# Shaping a nanobody against an Fe-S cluster protein

The target is an Fe-S cluster protein from the bacterial candidate phyla. Its site is mostly helical, with hydrophobic side chains lying among acidic ones and lysines in a neighboring loop.

Target sequence: MAILSADVYKEMILDLYKNPLHRGVLDPCDVWHRDGSMFCGDDITIFIRFGKGKIIEDISHSGHGCAISQAAVSLLTEHVKKKTKDDALHITNEQMVAMLGIPISPARMGCALLGLKALRGALEKET

Starting nanobody: EVQLVESGGGLVQAGGSLRLSCVASGISVGDLYYAWYRQPPGNERDWVATILNSYKHYADSVKGRFTVSRDNAKNTLYLQMNSLEPEDTATYYCWDTFRKIWGQGTLVTVSS

Co-folded model of the target and the binder:
């Protein structure tokens, strides 16, 4: 067995698919950005409201997709809430995949990274 | 350098309680995507619980008995273990998901 049990993380992914974190439209928000995946048909919109010091005061996501993309964006938004814009921009693709805890095939990589791509797009709209 | 140090293990009677701590050093507050694992004697490590900020998820075998929490000011992850059973006997490890770092472990022995 690898260091991590894949079955355990699959349960977490399904739980987050059924009970997403930070799902909804954030109004008012300072920036938003929508991104989609040509390979899996998913789309994700990220909404951000900033506080003092460019802290992500509140964040939400909307859209639809497979369990991987929806669980990933739930984990991502939970992770970055109350972090600075700069801290959030330093999240790597490898870190996003690590949050899911399971191996991600090349065919599923776009799904796993979609929320992060949308997050980066939203953050770049903040001046 | 990032290090994780578990403590709080020991010998306890079935039905008893223990609280484990995992102190993280060399990392900034708020980079805490952590899990507890346990390794029973002669077996592989099994996942116990995960914590990411307010999000918590538990293995079925420990739901209702174990609680994970953290104190960001102290860079400390906790595992409160109640209603302990002999099958909970294991070395317990904390795991930093982002950095892929294990602690050295703390032994919990539950006697009947």
């Amino acid at each position: 067995m690898a260091i991590l049990s894949a079955d355990v993380y699959k349960e977490m992914i399904l739980d987050l698919y059924k009970n997403p974190l930070h799902r909804g439209v954030l109004d008012p928000c300072d920036v938003w950005h929508r991104d989609g995946s040509m390979f899996c048909g998913d789309d994700i919109t990220i909404f951000i409201r900033f506080g003092k010091g460019k802290i992500i005061e509140d964040i939400s996501h909307s859209g639809h997709g497979c369990a991987i993309s929806q669980a990933a964006v739930s984990l991502l938004t939970e992770h970055v809430k109350k972090k600075t814009k700069d801290d959030a921009l330093h999240i790597t693709n490898e870190q996003m995949v690590a949050m899911l805890g399971i191996p991600i095939s090349p065919a599923r990589m776009g799904c796993a990274l979609l929320g992060l791509k949308a997050l980066r797009g939203a953050l770049e709209k903040e001046t | 350098e990032v290090q994780l140090v578990e403590s709080g293990g020991g010998l306890v009677q079935a039905g008893g309680s223990l609280r484990l701590s995992c102190v993280a050093s060399g990392i900034s507050v708020g980079d805490l995507y952590y899990a507890w694992y346990r390794q029973p004697p002669g077996n592989e490590r099994d996942w116990v619980a995960t914590i990411l900020n307010s999000y918590k998820h538990y293995a079925d075998s420990v739901k209702g008995r174990f609680t994970v929490s953290r104190d960001n000011a102290k860079n400390t992850l906790y595992l409160q273990m109640n209603s302990l059973e002999p099958e909970d006997t294991a070395t317990y490890y904390c795991w930093d998901t982002f950095r892929k770092i294990w602690g050295q472990g703390t032994l919990v022995t539950v006697s009947s």

All structures and effects on binding are computed, and none has been tested experimentally. Numbering is sequential along each chain and follows no antibody scheme. Edits are always in the binder, and each mutant is compared with the baseline, the best design so far.

## 1. Tyr33Phe

Q: Tyr33 in CDR1 rests on target Met99 and hydrogen-bonds to its backbone. Does Tyr33Phe improve recognition?

A: No, predicted recognition is about the same, and the baseline stays. Phe33 loses the hydrogen bond but touches target Met12, Leu75 and Met99, so hydrophobic packing may compensate.

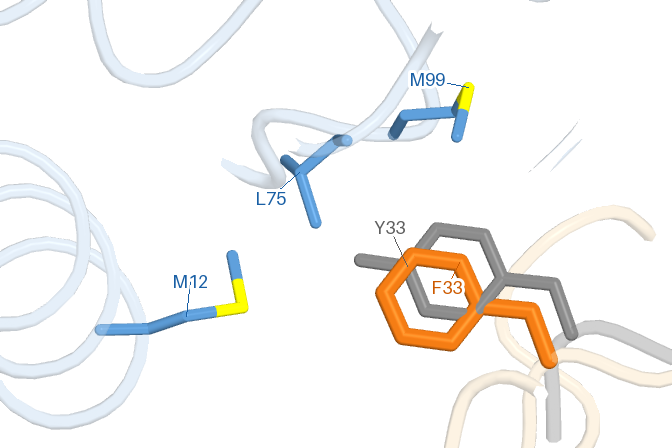
Tyr33Phe, with the old side chain gray, the new one orange, and target Met12, Leu75 and Met99 blue. These views use one predicted model apiece and draw its polar contacts as dashes; some don't hold up in repeat predictions, and the text doesn't count them.

## 2. Gly30Trp+Ser54Asp+Tyr55Arg

Q: The backbone of Gly30 in CDR1 hydrogen-bonds to target Lys83. In CDR2, Ser54 bonds to target Glu78, while Tyr55 bonds to Asp15 and lies against Met12, Leu16 and Leu21. If Gly30Trp+Ser54Asp+Tyr55Arg were made, would binding suffer?

A: Yes, predicted binding suffers greatly, and no reliable pose emerges. Arginine may suit the hydrophobic patch poorly, but the edits cannot be judged separately.

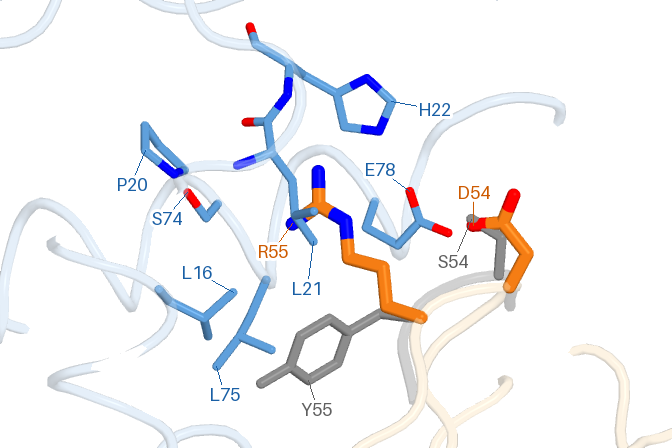
Tyr55Arg and Ser54Asp laid onto the baseline pose, near target Leu16, Leu21, Leu75 and Glu78.

## 3. Asn53Arg+Tyr55Arg+Phe98Tyr

Q: Asn53 in CDR2 touches target Glu78 and hydrogen-bonds to its backbone. Tyr55 covers the target's Leu16 patch, and Phe98 in CDR3 meets its His79, Gln95 and Met99. Is it true that Asn53Arg+Tyr55Arg+Phe98Tyr would impair recognition?

A: True, modeled recognition is impaired. The binder cannot be placed with confidence, so contacts offer no explanation, though Tyr55Arg is again a suspect.

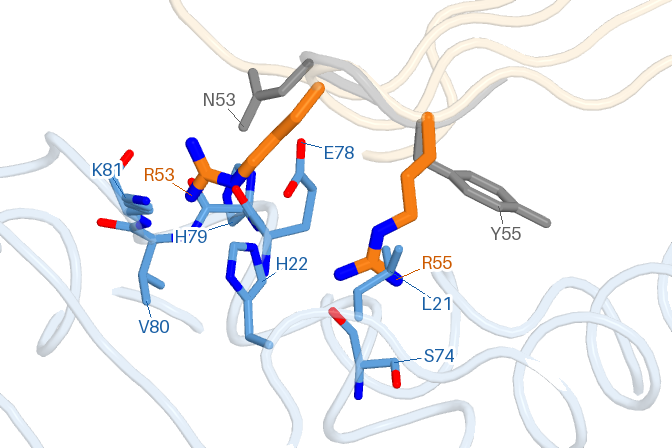
Tyr55Arg and Asn53Arg laid onto the baseline pose, near target Leu21, Glu78, His79 and Lys81.

## 4. Asn53Asp

Q: Consider Asn53Asp, which replaces the amide bonded to the backbone of target Glu78. Does it raise, lower or preserve binding?

A: It sharply lowers predicted binding and leaves the pose uncertain. A likely reason is that aspartate cannot donate a hydrogen bond to a backbone carbonyl and brings negative charge near Glu78.

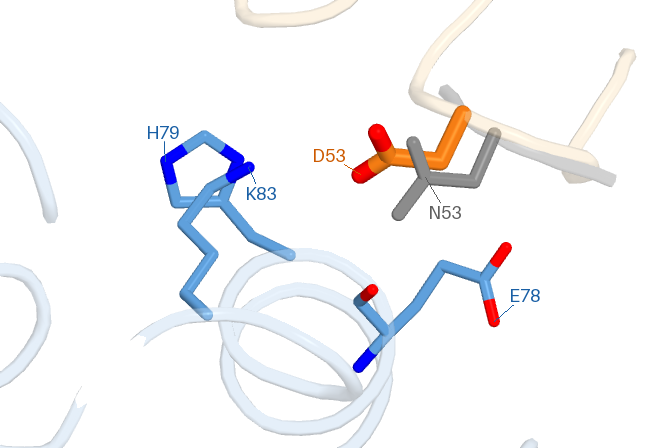
Asn53Asp with target Glu78, His79 and Lys83.

## 5. Tyr33Arg+Asn53Gly+Phe98Leu

Q: Tyr33 and Phe98 both touch target Met99, and Asn53 holds the backbone of target Glu78. What would you anticipate from Tyr33Arg+Asn53Gly+Phe98Leu?

A: A large decline in computed binding, with no dependable pose. Losing the aromatic rings and the amide together may remove both packing and polar anchoring.

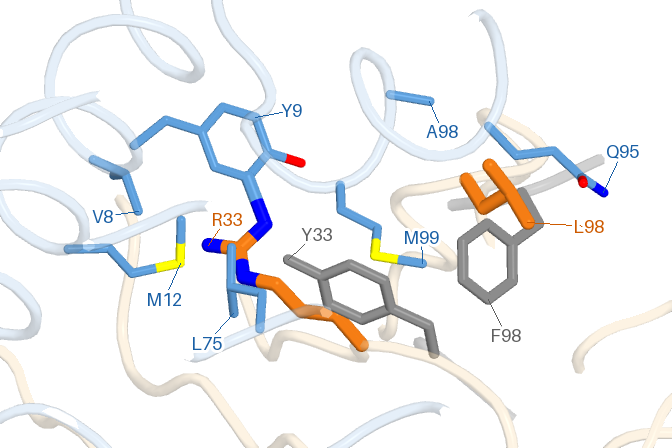
Tyr33Arg and Phe98Leu with target Met12, Leu75, Gln95 and Met99.

## 6. Asp31Leu+Leu52Asp

Q: Asp31 in CDR1 has no persistent target contact, while Leu52 in CDR2 sits against target Leu75, Glu78 and His79. For Asp31Leu+Leu52Asp, which way does binding move, if at all?

A: Steeply downward in the prediction, and no convincing complex forms. A carboxylate between the target's leucine and glutamate is plausibly costly, although Asp31Leu may contribute.

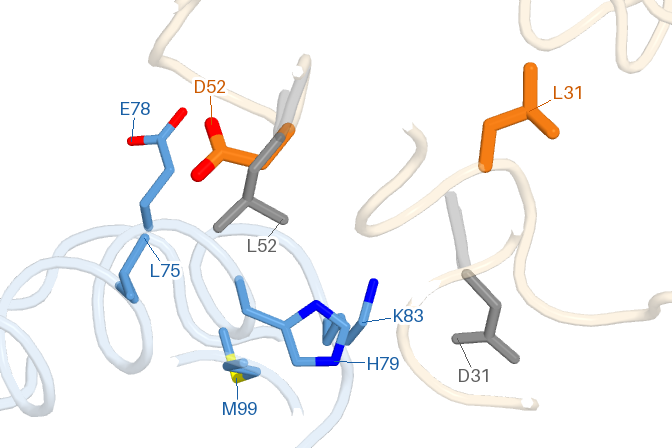
Leu52Asp and Asp31Leu laid onto the baseline pose, near target Leu75, Glu78, His79 and Lys83.

## 7. Gly30Phe+Tyr33Gln+Leu52Phe

Q: Gly30 bonds to target Lys83, Tyr33 engages target Met99, and Leu52 touches target Leu75, Glu78 and His79. Does Gly30Phe+Tyr33Gln+Leu52Phe improve recognition?

A: No, predicted recognition is essentially unchanged, and the starting design remains the baseline. Phe30 leans on Lys83 in place of the backbone bond, Gln33 keeps the bond to Met99, and Phe52 keeps leucine's partners. Position 52 seems to tolerate a larger hydrophobic group.

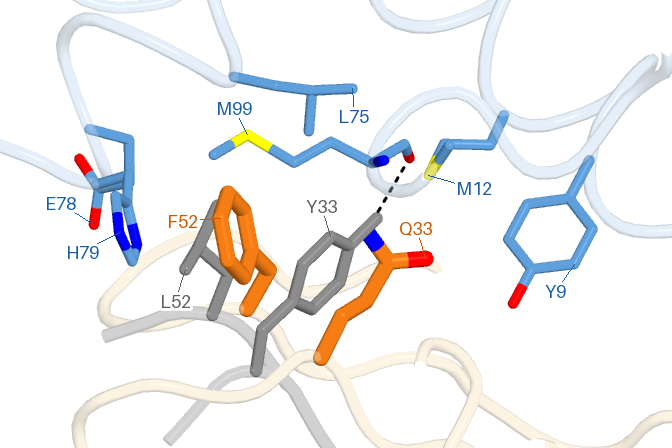
Leu52Phe and Tyr33Gln with target Leu75, Glu78, His79 and Met99.

## 8. His57Arg

Q: His57 in CDR2 lies against target Met12 and Asp15. If His57Arg were made, would binding suffer?

A: No, predicted binding improves greatly, and this mutant becomes the baseline. Arg57 still touches Met12 and now hydrogen-bonds to the backbone of target Val8. Its longer reach probably permits that bond, and the gain comes even though framework Tyr37 loses its bond to target Tyr9.

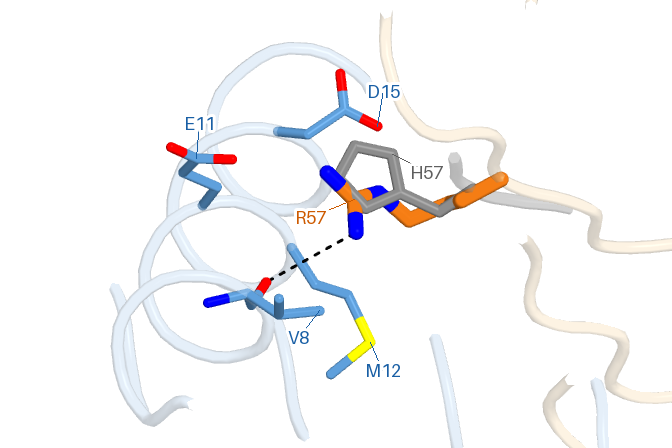
His57Arg with target Val8, Glu11, Met12 and Asp15.

## 9. Tyr33Phe+Ser54Asp

Q: Tyr33 touches and bonds to target Met99, and the Ser54 backbone bonds to target Glu78. Is it true that Tyr33Phe+Ser54Asp would impair recognition?

A: Not true; modeled recognition improves, and both edits are kept. Phe33 stays against Met99. Asp54 retains the backbone bond and forms a salt bridge with target Lys81, despite the nearby negative charge of Glu78. Binder Tyr55 regains its bond to target Asp15. Since Tyr33Phe alone is neutral in the starting design, the salt bridge is the likelier cause.

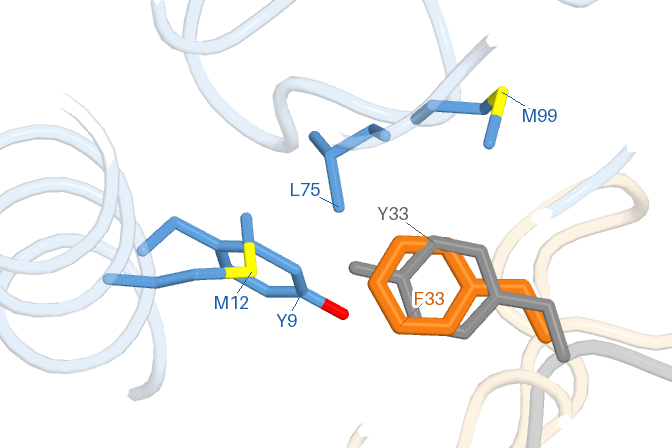
Tyr33Phe with target Tyr9, Met12, Leu75 and Met99.

## 10. Tyr55Phe+Thr97Val

Q: Tyr55 covers its hydrophobic patch and bonds to target Asp15 and Glu78. Thr97 in CDR3 touches and hydrogen-bonds to target Tyr9. Does Tyr55Phe+Thr97Val raise, lower or preserve binding?

A: It greatly lowers predicted binding. Phe55 keeps the packing without the hydrogen bonds, and Val97 only grazes target Ala98 and Met99. Binder Arg57 gains a salt bridge to Asp15, but Gly30 and Asp54 lose their links to target Lys83 and Lys81. Either missing hydroxyl might help seat the binder.

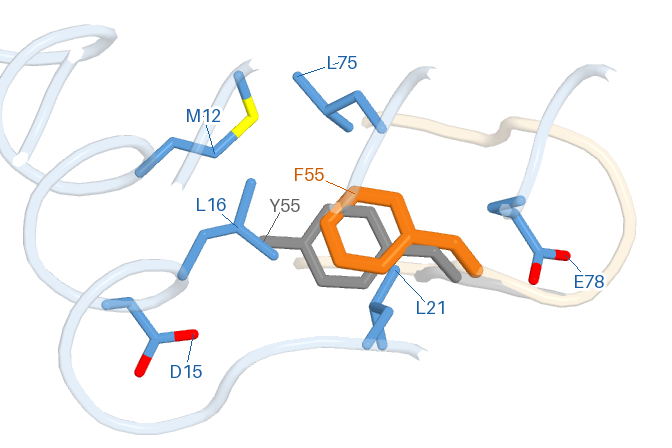
Tyr55Phe with target Met12, Asp15, Leu16, Leu21 and Glu78.

## 11. Ser28Asp+Phe33Met+Tyr34Phe

Q: In CDR1, Phe33 touches target Met99, while Ser28 and Tyr34 make no lasting target contact. What would you anticipate from Ser28Asp+Phe33Met+Tyr34Phe?

A: An improvement in computed binding, and all three edits join the baseline. Met33 rests on Met99, while Asp28 and Phe34 still lack steady partners. Binder Asn53 gains a bond to the backbone of target Lys81, and Tyr55 loses its bond to target Asp15. The loops may settle differently, but the contacts single out no edit.

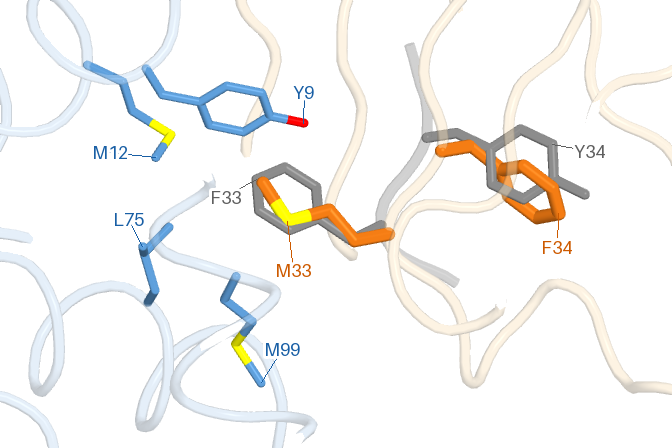
Phe33Met and Tyr34Phe with target Tyr9, Met12, Leu75 and Met99.

## 12. Met33Gly+Asp54Ser

Q: Met33 touches target Met99, and Asp54 pairs with target Lys81 beside Glu78. For Met33Gly+Asp54Ser, which way does binding move, if at all?

A: Far downward in the prediction. Gly33 loses contact, and Ser54 bonds to Glu78 but forms no salt bridge. Among other shifts, binder Leu52 leaves target His79 and Asn53 releases Lys81. Lost packing and charge pairing probably outweigh the restored bond from binder Tyr55 to target Asp15.

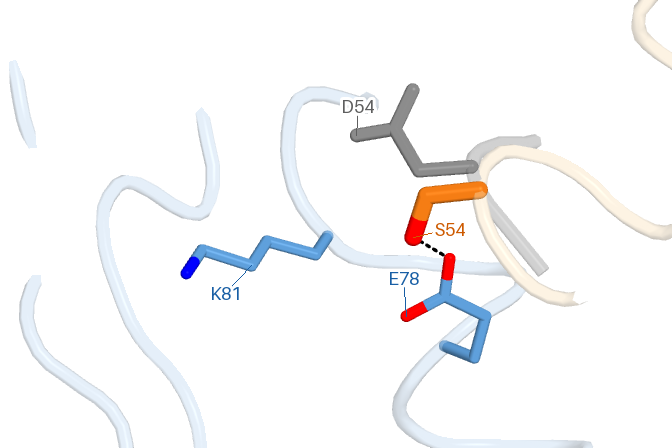
Asp54Ser with target Glu78 and Lys81.

## 13. Asp54Glu+Tyr55Ile+Phe98Tyr

Q: Asp54 pairs with target Lys81; Tyr55 spans target Met12, Leu16, Leu21, Leu75 and Glu78; and Phe98 meets target His79, Gln95 and Met99. Does Asp54Glu+Tyr55Ile+Phe98Tyr improve recognition?

A: No, predicted recognition is far worse, with no trustworthy pose. Isoleucine may be too short to cover the ring's broad patch, though the other edits could also matter.

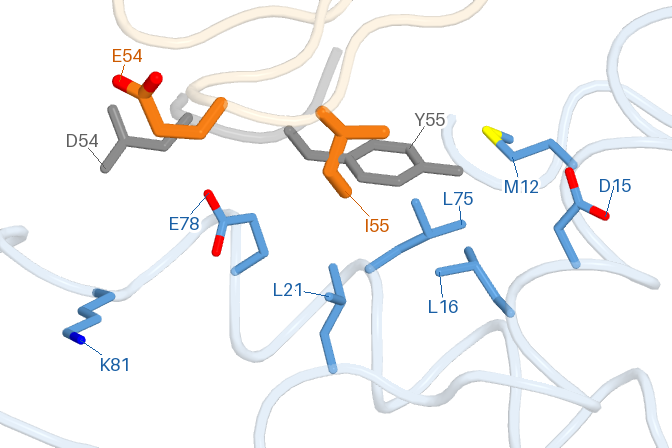
Tyr55Ile and Asp54Glu with target Met12, Leu16, Leu21, Glu78 and Lys81.

## 14. Asn53Gly

Q: Asn53 now bonds to the backbones of target Glu78 and Lys81. If Asn53Gly were made, would binding suffer?

A: Yes, modeled binding suffers greatly. Gly53 scarcely reaches Glu78, and new contacts from binder Asp31 to target His79 and Lys83 do not compensate. Together with Asn53Asp, this suggests that the amide's hydrogen bonds anchor CDR2.

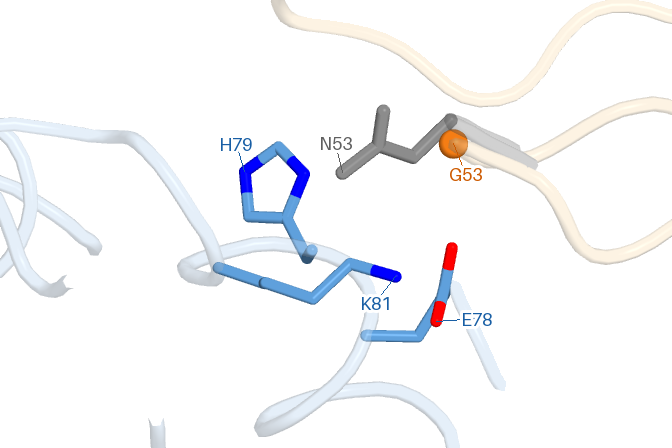
Asn53Gly with target Glu78, His79 and Lys81.

## 15. Gly30Glu+Arg57Leu+Trp95Met

Q: Gly30 bonds to target Lys83, Arg57 engages target Val8 and Met12, and Trp95 in CDR3 brushes target Tyr9. Is it true that Gly30Glu+Arg57Leu+Trp95Met would impair recognition?

A: True, predicted recognition is severely impaired. Glu30 only skims Lys83, Met95 has no stable partner, and Leu57 touches target Met12 and Asp15 without bonding to Val8. Binder Asp60 approaches the like-charged target Glu11, and CDR2 loses bonds to target Glu78 and Lys81. Losing arginine is a plausible cause, but it is not isolated here.

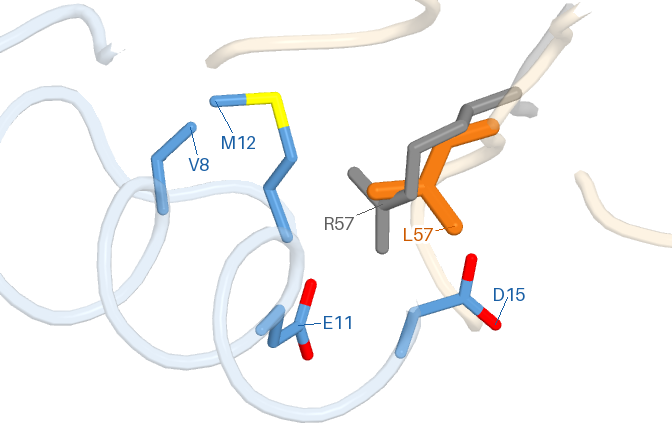
Arg57Leu with target Val8, Glu11, Met12 and Asp15.

## 16. Met33Arg+Tyr55Ile+Arg57Val

Q: Met33 touches target Met99, Tyr55 covers the target's Leu16 patch, and Arg57 bonds to target Val8. Does Met33Arg+Tyr55Ile+Arg57Val raise, lower or preserve binding?

A: It sharply lowers predicted binding, leaving the pose unresolved. A charge near Met99 and shorter side chains in CDR2 could each be responsible.

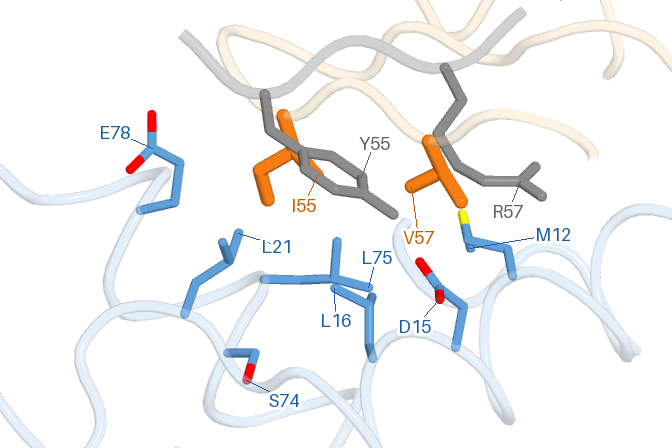
Tyr55Ile and Arg57Val with target Met12, Asp15, Leu16, Leu21 and Leu75.

## What this target wants

The best design is mutant 11, which carries Ser28Asp+Tyr33Met+Tyr34Phe+Ser54Asp+His57Arg. It is predicted to bind far better than the start, and its interface is modeled with confidence.

Final sequence: EVQLVESGGGLVQAGGSLRLSCVASGIDVGDLMFAWYRQPPGNERDWVATILNDYKRYADSVKGRFTVSRDNAKNTLYLQMNSLEPEDTATYYCWDTFRKIWGQGTLVTVSS

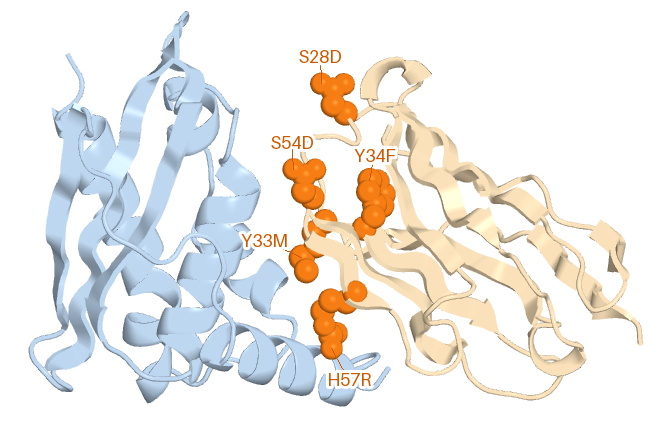
The final complex, with the target pale blue, the binder pale orange, and side chains that differ from the start as orange spheres.

The predictions favor an interface centered on the binder's CDR2. They call for a hydrophobic residue at 52 against target Leu75 and His79, asparagine at 53 for the target backbone at Glu78 and Lys81, and aspartate at 54 to pair with Lys81. Tyrosine at 55 covers target Met12, Leu16 and Leu21. Arginine at 57, the clearest single gain, reaches the backbone of target Val8.

Around this core, binder Met33 and Phe98 cover target Met99, with position 33 also tolerating tyrosine, phenylalanine and, in one combination, glutamine. Binder Gly30 and Asp31 engage target Lys83, while framework Tyr37, Trp47 and Trp102 cover target Leu4 and Val8.

The predictions argue most directly against aspartate or glycine at binder position 53. On the less certain evidence of combined edits, they also disfavor an acid at 52, glycine or arginine at 33, short hydrophobic side chains at 57, and replacing Tyr55 or Phe98.